The target was the crossover junction endodeoxyribonuclease RuvC from Prochlorococcus marinus subsp. pastoris.

Target sequence: MRIIGIDPGLGRVGYGIIEIQNEKKIFLDCGVIETNKNKGEGDRLYEIFNDLNTLIDQWKPDIAAVEKFFFYRSSTTISVVQARGVIMMVFAFKSIKVSEYAPSQVKLTIAGSGKASKKEVIEAVMYNLNLTRAPKPDDSADALAIALTKLNEEGFN

Starting minibinder, 64 residues: MRLILVYFKPLSPSRESFLQETIEAGELDARLRELQRRGVRKVEVYDAARPGEPPTIYRLPPPN

Predicted starting complex, target first:
């Protein structure tokens, strides 16, 4: 079973890809889609569309895990919701089921506390995936944490 | 002897992956040349038996 984790955003989308084989958690890939801030919103959303489709075609994940967004605070909030809309549409187009997780749920599952620090979450990701150093940027580590949360829900600790 | 390689791989103008892999030490030179061809500019190399020690850093020039 192969899982893609997604940390949504217009400027930067974090992604992490993991697989479970014979009860072993395998790190495959992580990184970011970083859109061109000098482009209009439509072009930036299209960059996300293209790169996400390429990722899905490359790795052929069985399931997606996406972080929920809870706050409406500004026009920045609107752009995150737009990016999330494109991401969810791509998964629907590719017939990939999506599970959604609150940030506190990810922290609780992966680091043992809904109030876990970013450092504690990153250390838990490194432990679970045998990573020698912290993934960068932080968005890619967050995406791996989201993917690991889905894997834990499936009963793989 | 096993080595752990950590690097960033550029994939497109908007996309970059963070990657980790384990290789045999005898494969290092060939692997660094392959990574250079793929646009990787820096590789951190750890001794797999001593991952807490500082890595050796290889800076790769752009391919010709």

All structures and outcomes described here were computational predictions, and none was confirmed by experiment.

The first mutant combined Glu16Ile and Gln20Glu in the binder's second strand. Glu16 had paired with the backbone of target Val32, while Gln20 had hydrogen-bonded to target Asn130 and Thr132 and rested against Leu131. This mutant ranked far lower than the starting design, which remained the current lead. No reliable complex was predicted. Glutamate lacks glutamine's amide hydrogen-bond donor, a plausible cause, although the edits were not separated.

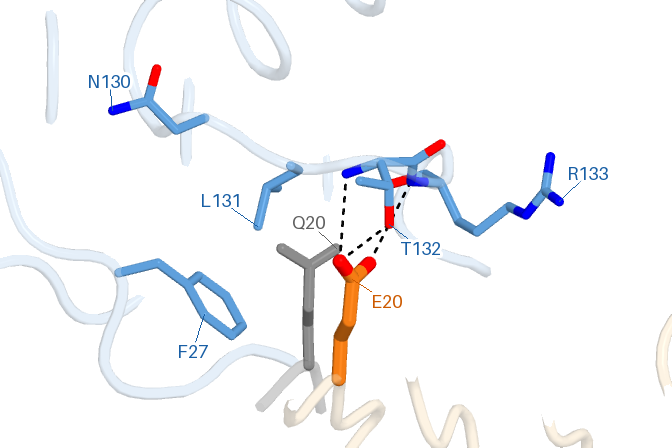
Gln20Glu near target Asn130, Leu131 and Thr132, with the old side chain in gray, the new one in orange and target residues in blue. These views use one predicted model apiece and draw its polar contacts as dashes; the description keeps to bonds found in a majority of the models.

Glu44Gln changed a third-strand residue that had formed a salt bridge with target Arg133. Predicted binding was stronger, and the mutant became the current lead. Gln44 made no consistent target contact, but binder Ile4, Phe18 and Leu19 newly reached target Thr132, Lys136 and Phe27, respectively, while binder Gln20 lost hydrogen bonds. These shifts did not clearly explain the gain.

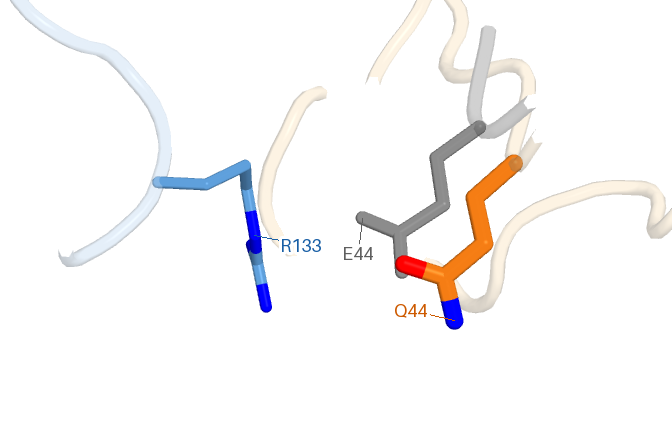
Glu44Gln beside target Arg133.

Val6Ile was next paired with Arg15Tyr. First-strand Val6 had touched target Arg133; second-strand Arg15 had hydrogen-bonded to target Tyr15 and Gln58, formed a salt bridge with Asp29 and lain against Asp51 and Leu55. The pair ranked far below the current lead and could not be placed reliably on the target. A rigid aromatic ring may have fitted poorly where flexible arginine had lain.

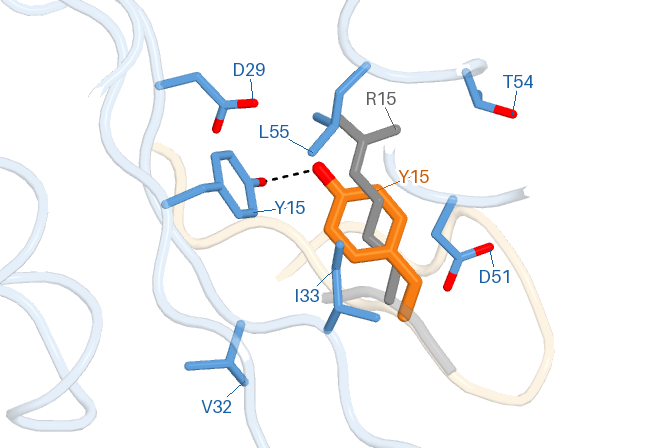
Binder edit Arg15Tyr among target Tyr15, Asp29, Asp51 and Leu55.

Another mutant carried Phe8His, Ser14Thr and Phe18Met. First-strand Phe8 had touched target Lys136, and loop residue Ser14 had hydrogen-bonded to target Glu34 and Asp51. Second-strand Phe18 had paired with the backbone of target Cys30 and packed against Cys30, Pro135 and Lys136. Predicted binding was much weaker, with no dependable binding mode. Losing the ring at binder position 18 was one possible reason.

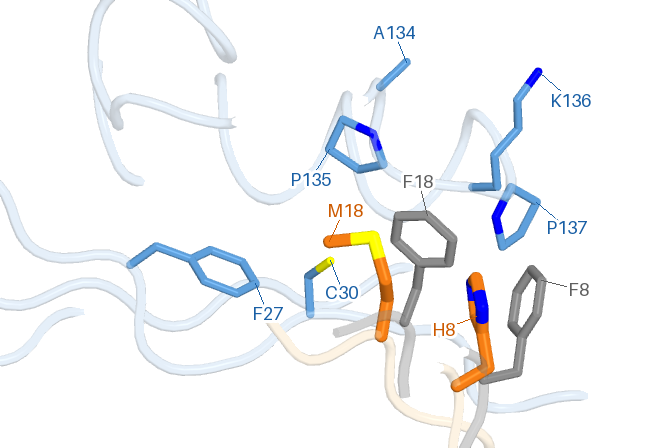
Phe18Met and Phe8His near target Cys30, Pro135 and Lys136.

Ile4Leu, Phe18Val and Pro51Val were introduced together. First-strand Ile4 had contacted target Thr132, Phe18 had sat against target Cys30 and Pro135, and the binder's loop residue Pro51 had made a backbone hydrogen bond to target Arg133. The mutant ranked far lower, and its placement was uncertain. Valine may have been too short to replace the ring, though the other edits could also have contributed.

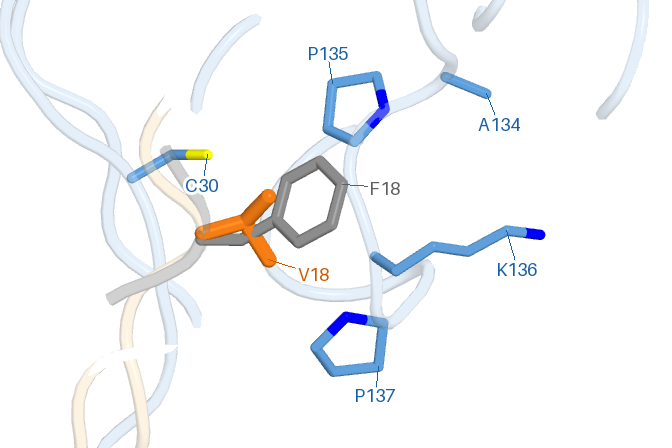
Phe18Val, overlaid on the earlier design's pose, near target Cys30, Pro135 and Lys136.

Ser14Arg and Phe18Thr altered the residues whose backbones had paired with target Glu34 and Cys30, respectively. Predicted binding weakened sharply, and no trustworthy complex emerged. Arginine might have crowded the small serine's site despite the nearby target acids, and threonine offered much less nonpolar surface than phenylalanine.

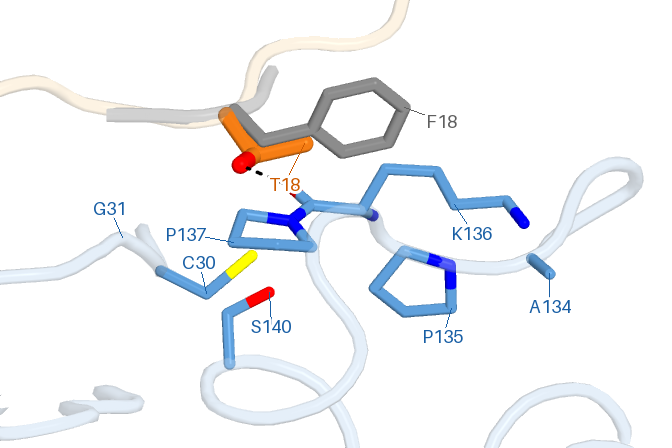
Phe18Thr with target Cys30, Ala134, Pro135 and Lys136.

The same positions then received Ser14Glu and Phe18Asp, replacing the hydrogen-bond partner of target Asp51 and the ring against target Pro135. This mutant also ranked far below the current lead, without a reliable pose. One carboxylate may have been repelled by target Asp51, and the other was probably costly to bury.

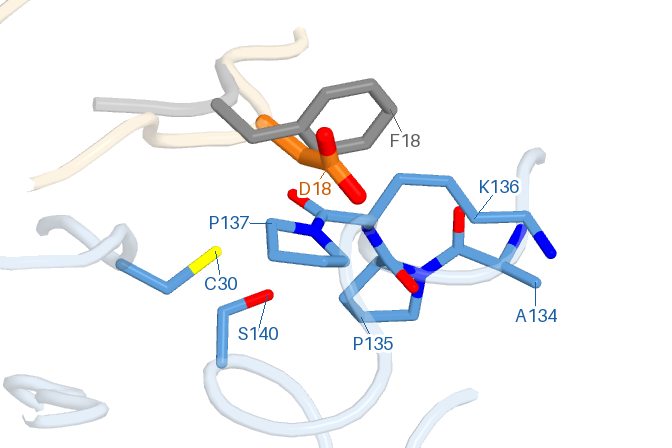
Phe18Asp, superimposed on the earlier design's pose, beside target Cys30, Ala134 and Pro135.

Ser14Thr and Phe18Trp followed, again at the sites facing target Glu34 and Asp51 and target Cys30 and Pro135. The mutant ranked higher, and both edits were carried forward. Thr14 kept serine's hydrogen bonds and added packing against target Glu34 and Glu47. Trp18 kept phenylalanine's contacts and extended to target Phe27, Leu131, Arg133 and Ala134. The broad indole probably filled this site better, although neither edit was tested alone.

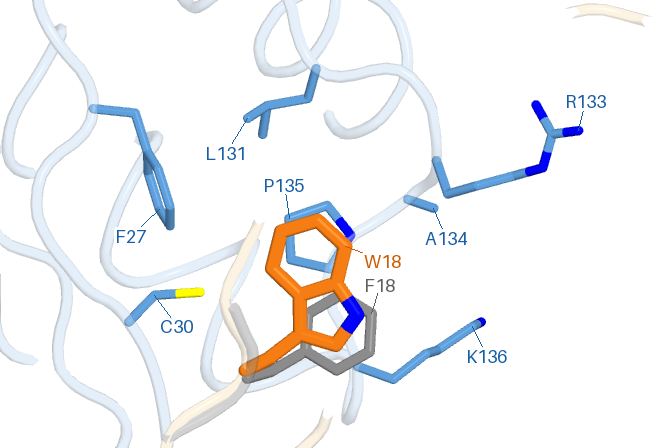
Phe18Trp among target Phe27, Cys30, Leu131 and Pro135.

The next mutant combined Phe8His, the reversion Gln44Glu and Tyr46Phe. Phe8 had touched target Lys136, Gln44 had lacked a stable partner, and third-strand Tyr46 had lain against target Thr132 and Arg133, hydrogen-bonding to the latter. Predicted binding was stronger, making this the current lead. His8 added a hydrogen bond to the backbone of target Lys136, Glu44 regained its salt bridge, and Phe46 preserved the packing without a hydroxyl. Any of these could have helped. With His8 and Thr14 both accepted, Phe18Met became the likeliest liability in their earlier combination.

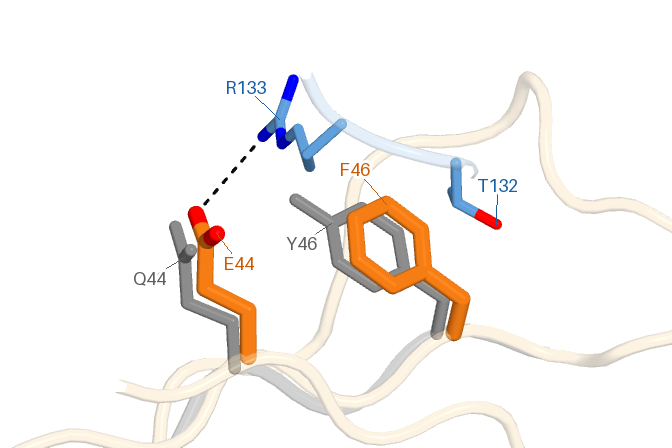
Tyr46Phe and Gln44Glu beside target Thr132 and Arg133.

Thr14Leu, Glu16Met and Ser17Val were then applied. Thr14 had hydrogen-bonded to target Glu34 and Asp51, the Glu16 backbone to target Val32 and Tyr15, and Ser17 to target Tyr15 and Asp29. The result ranked far lower and gave no credible docked structure. Removing the hydroxyls at binder positions 14 and 17 probably deprived the target's polar groups of partners.

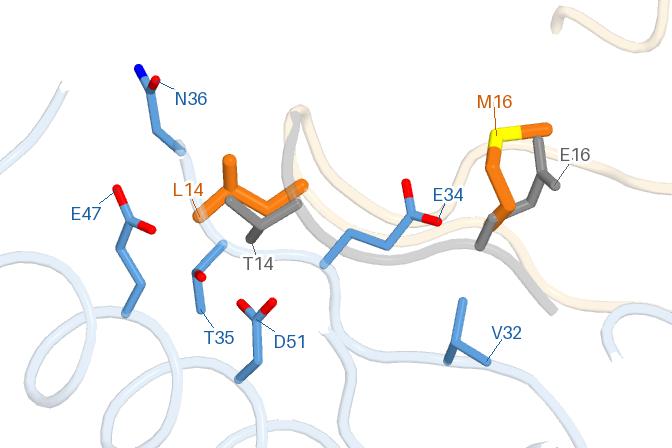
Thr14Leu and Glu16Met near target Val32, Glu34, Glu47 and Asp51.

Glu16Thr alone changed a residue that had engaged target Val32 and Tyr15 through its backbone. Predicted binding was essentially unchanged, and the edit was not retained. Thr16 made the same hydrogen bonds, suggesting that the glutamate side chain contributed little.

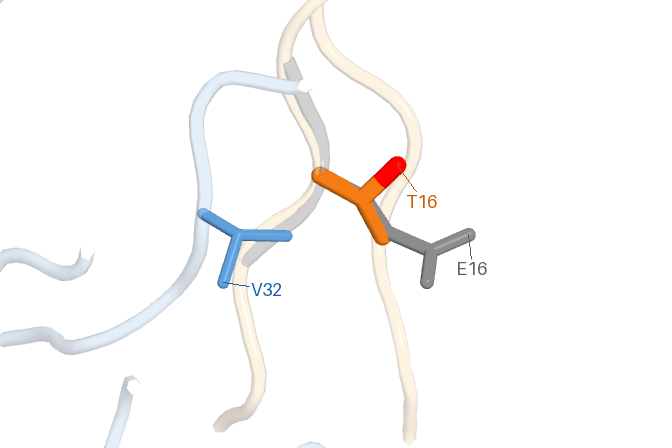
Glu16Thr next to target Val32.

Val6Ile returned, this time with Arg15Leu. Val6 had contacted target Arg133; Arg15 had hydrogen-bonded to target Tyr15 and Gln58 and packed against Tyr15, Ile33 and Asp51. This pair ranked higher and became the current lead. Ile6 reached target Thr132 as well as Arg133, and Leu15 settled against target Tyr15, Asp51 and Leu55. Nonpolar packing apparently outweighed the loss of arginine's hydrogen bonds and of the binder's Glu44 salt bridge. The comparison pointed to Arg15Tyr as the earlier problem, albeit in a different background.

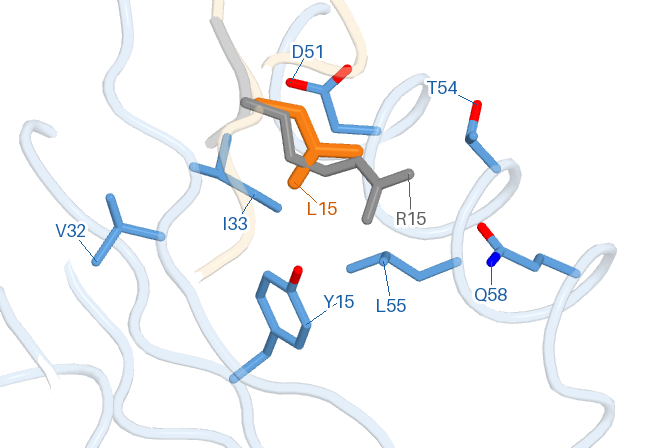
Arg15Leu among target Tyr15, Asp51, Leu55 and Gln58.

Ile4Thr and Trp18Gly replaced, respectively, a residue that had only grazed target Thr132 and the ring spanning target Phe27, Cys30 and Pro135. Predicted binding was far weaker. Thr4 gained a hydrogen bond to target Thr132, but Gly18 kept only the backbone pairing with target Cys30. The emptied aromatic site was the likely cause.

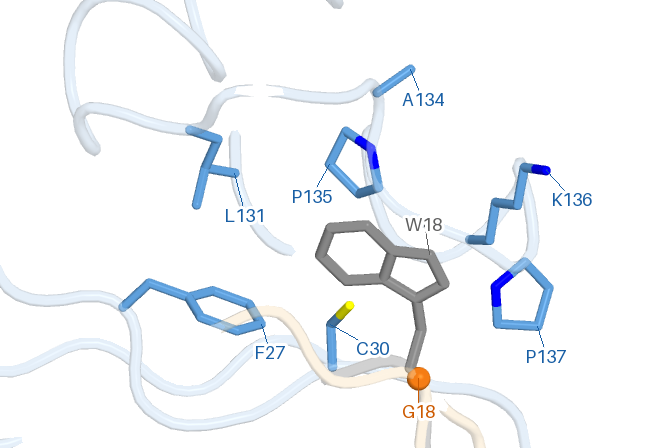
Trp18Gly with target Phe27, Cys30, Leu131 and Pro135.

In the Ile6His and Trp18Asp mutant, the replaced isoleucine had touched target Thr132 and Arg133, and the tryptophan had filled the site around target Cys30. The ranking was much lower. His6 lost contact with target Thr132. Asp18 hydrogen-bonded to the backbone of target Lys136 but no longer reached Phe27, Leu131, Arg133 or Ala134. The new polar bond seemed a poor substitute for that packing.

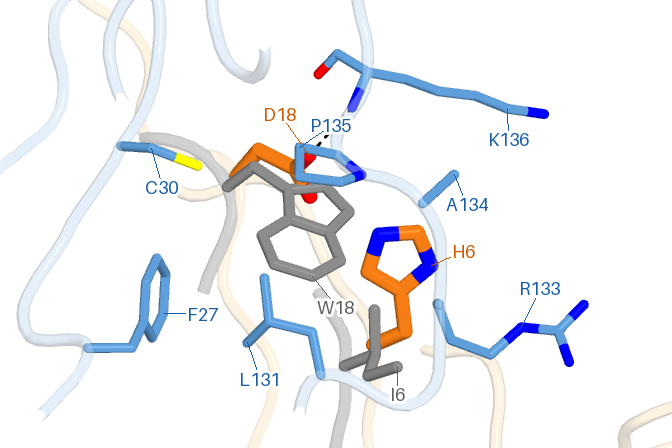
Trp18Asp and Ile6His near target Phe27, Cys30, Arg133 and Lys136.

Glu16Thr was tried again in the current lead, where Glu16 had only its backbone pairing with target Val32. The mutant ranked about level and was set aside. The pairing persisted, again implying little dependence on glutamate itself.

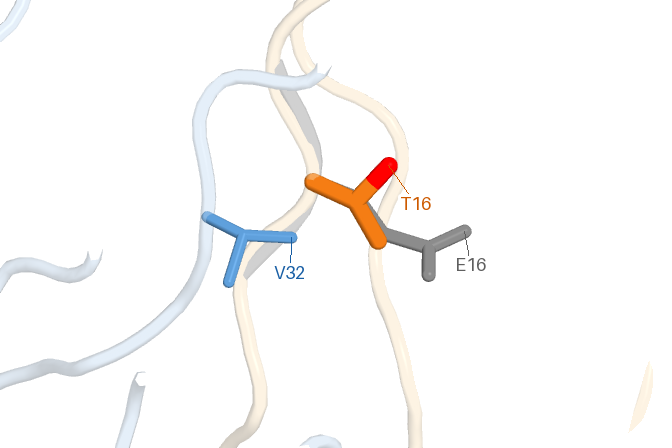
Glu16Thr alongside target Val32.

Thr14Val, Glu16Ile and Gln20Leu came together. Thr14 had hydrogen-bonded to target Glu34 and Asp51, Glu16 to target Val32, and Gln20 to target Asn130 and Thr132. Much weaker binding was predicted, with no well-defined complex. Valine and leucine could not supply side-chain hydrogen bonds, a likely explanation, although Glu16Ile had also appeared in an earlier steep loss and could not be cleared.

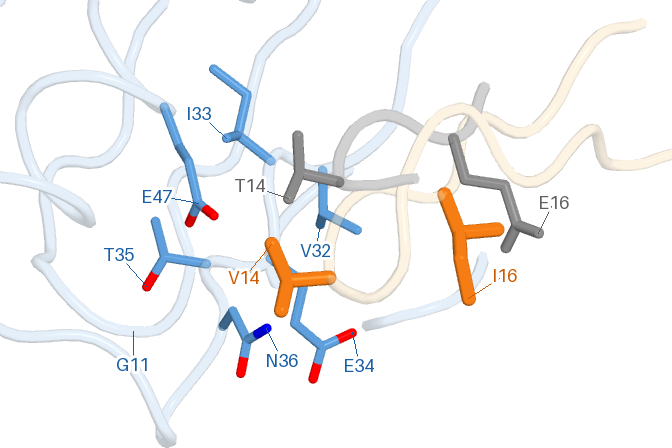
Thr14Val and Glu16Ile, overlaid on the earlier design's pose, near target Val32, Glu34 and Glu47.

Leu15Ala and Glu16Asp shortened adjacent residues, the first of which had lain against target Tyr15, Asp51 and Leu55 while the second paired with target Val32. Predicted binding stayed about the same, and the current lead was kept. Ala15 touched target Ile33 and Asp51, and Asp16 preserved the pairing while adding a backbone hydrogen bond to target Tyr15. Binder Leu11 newly contacted target Thr54 and Leu55, perhaps compensating for the smaller side chain.

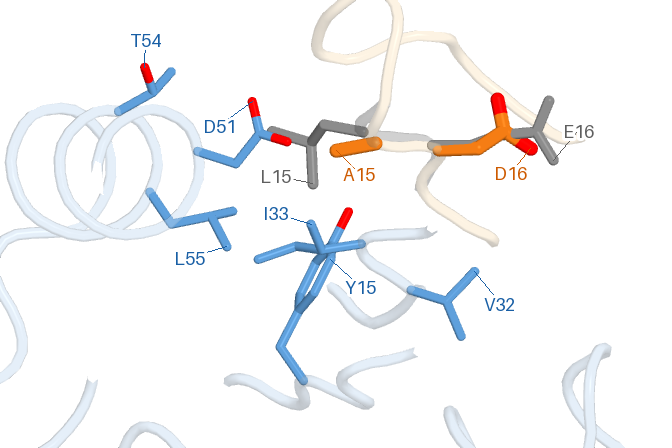
Leu15Ala and Glu16Asp among target Tyr15, Val32, Ile33 and Asp51.

Thr14His and Trp18Lys changed the residues that had faced target Glu34, Glu47 and Asp51 and the target's Phe27 and Pro135 site, respectively. The mutant ranked far lower, and its position on the target was unresolved. Histidine may have been too bulky, and flexible, charged lysine was probably a poor replacement for a flat indole.

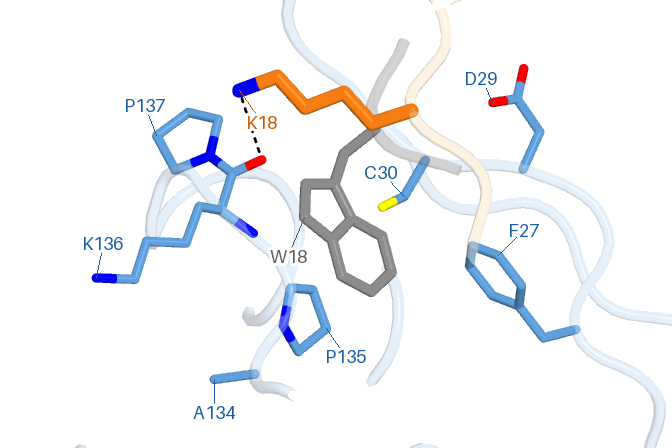
Trp18Lys near target Phe27, Asp29, Cys30 and Pro135.

The best design overall was the one produced by adding Val6Ile and Arg15Leu. It also carried Phe8His, Ser14Thr, Phe18Trp and Tyr46Phe, with Glu44 restored. It ranked far higher than the starting design, and its interface was predicted with confidence.

Final sequence: MRLILIYHKPLSPTLESWLQETIEAGELDARLRELQRRGVRKVEVFDAARPGEPPTIYRLPPPN

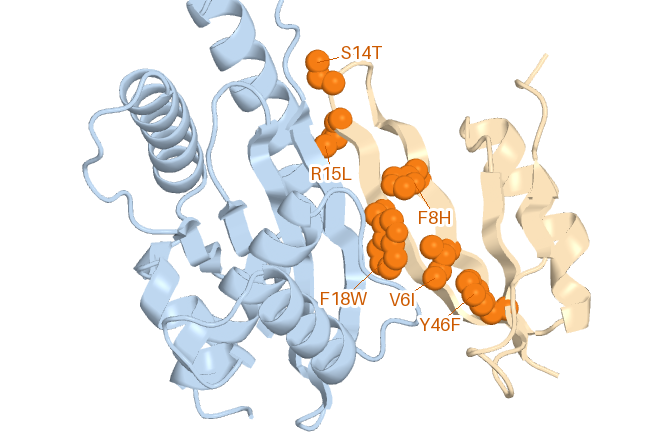
The whole final complex, with the target in pale blue, the binder in pale orange and side chains that differ from the start as orange spheres.

Taken together, the predictions favored a binder whose residues 14, 16 and 18 paired through their backbones with target Glu34, Val32 and Cys30. Binder position 18 was best served by a large aromatic, with tryptophan spanning target Phe27, Cys30 and the loop around Pro135. Hydrogen bonds flanked it, from a small hydroxyl residue at 14 to target Asp51, from serine at 17 to target Tyr15 and Asp29, and from glutamine at 20 to target Asn130 and Thr132. The favored design also placed nonpolar Ile6 and Phe46 against target Thr132 and Arg133, and His8 at the backbone of target Lys136. Binder position 15 suited leucine and tolerated alanine alongside Asp16, while position 16 accepted glutamate or threonine about equally. A salt bridge to target Arg133 appeared dispensable.

The predictions disfavored mutants with a nonaromatic residue at binder position 18, a bulky, charged or purely nonpolar residue at 14, tyrosine at 15, isoleucine or methionine at 16, or no side-chain hydrogen-bond donor at 17 or 20. All of those edits came in combinations, so their individual costs remained inferences, with the most consistent evidence at position 18.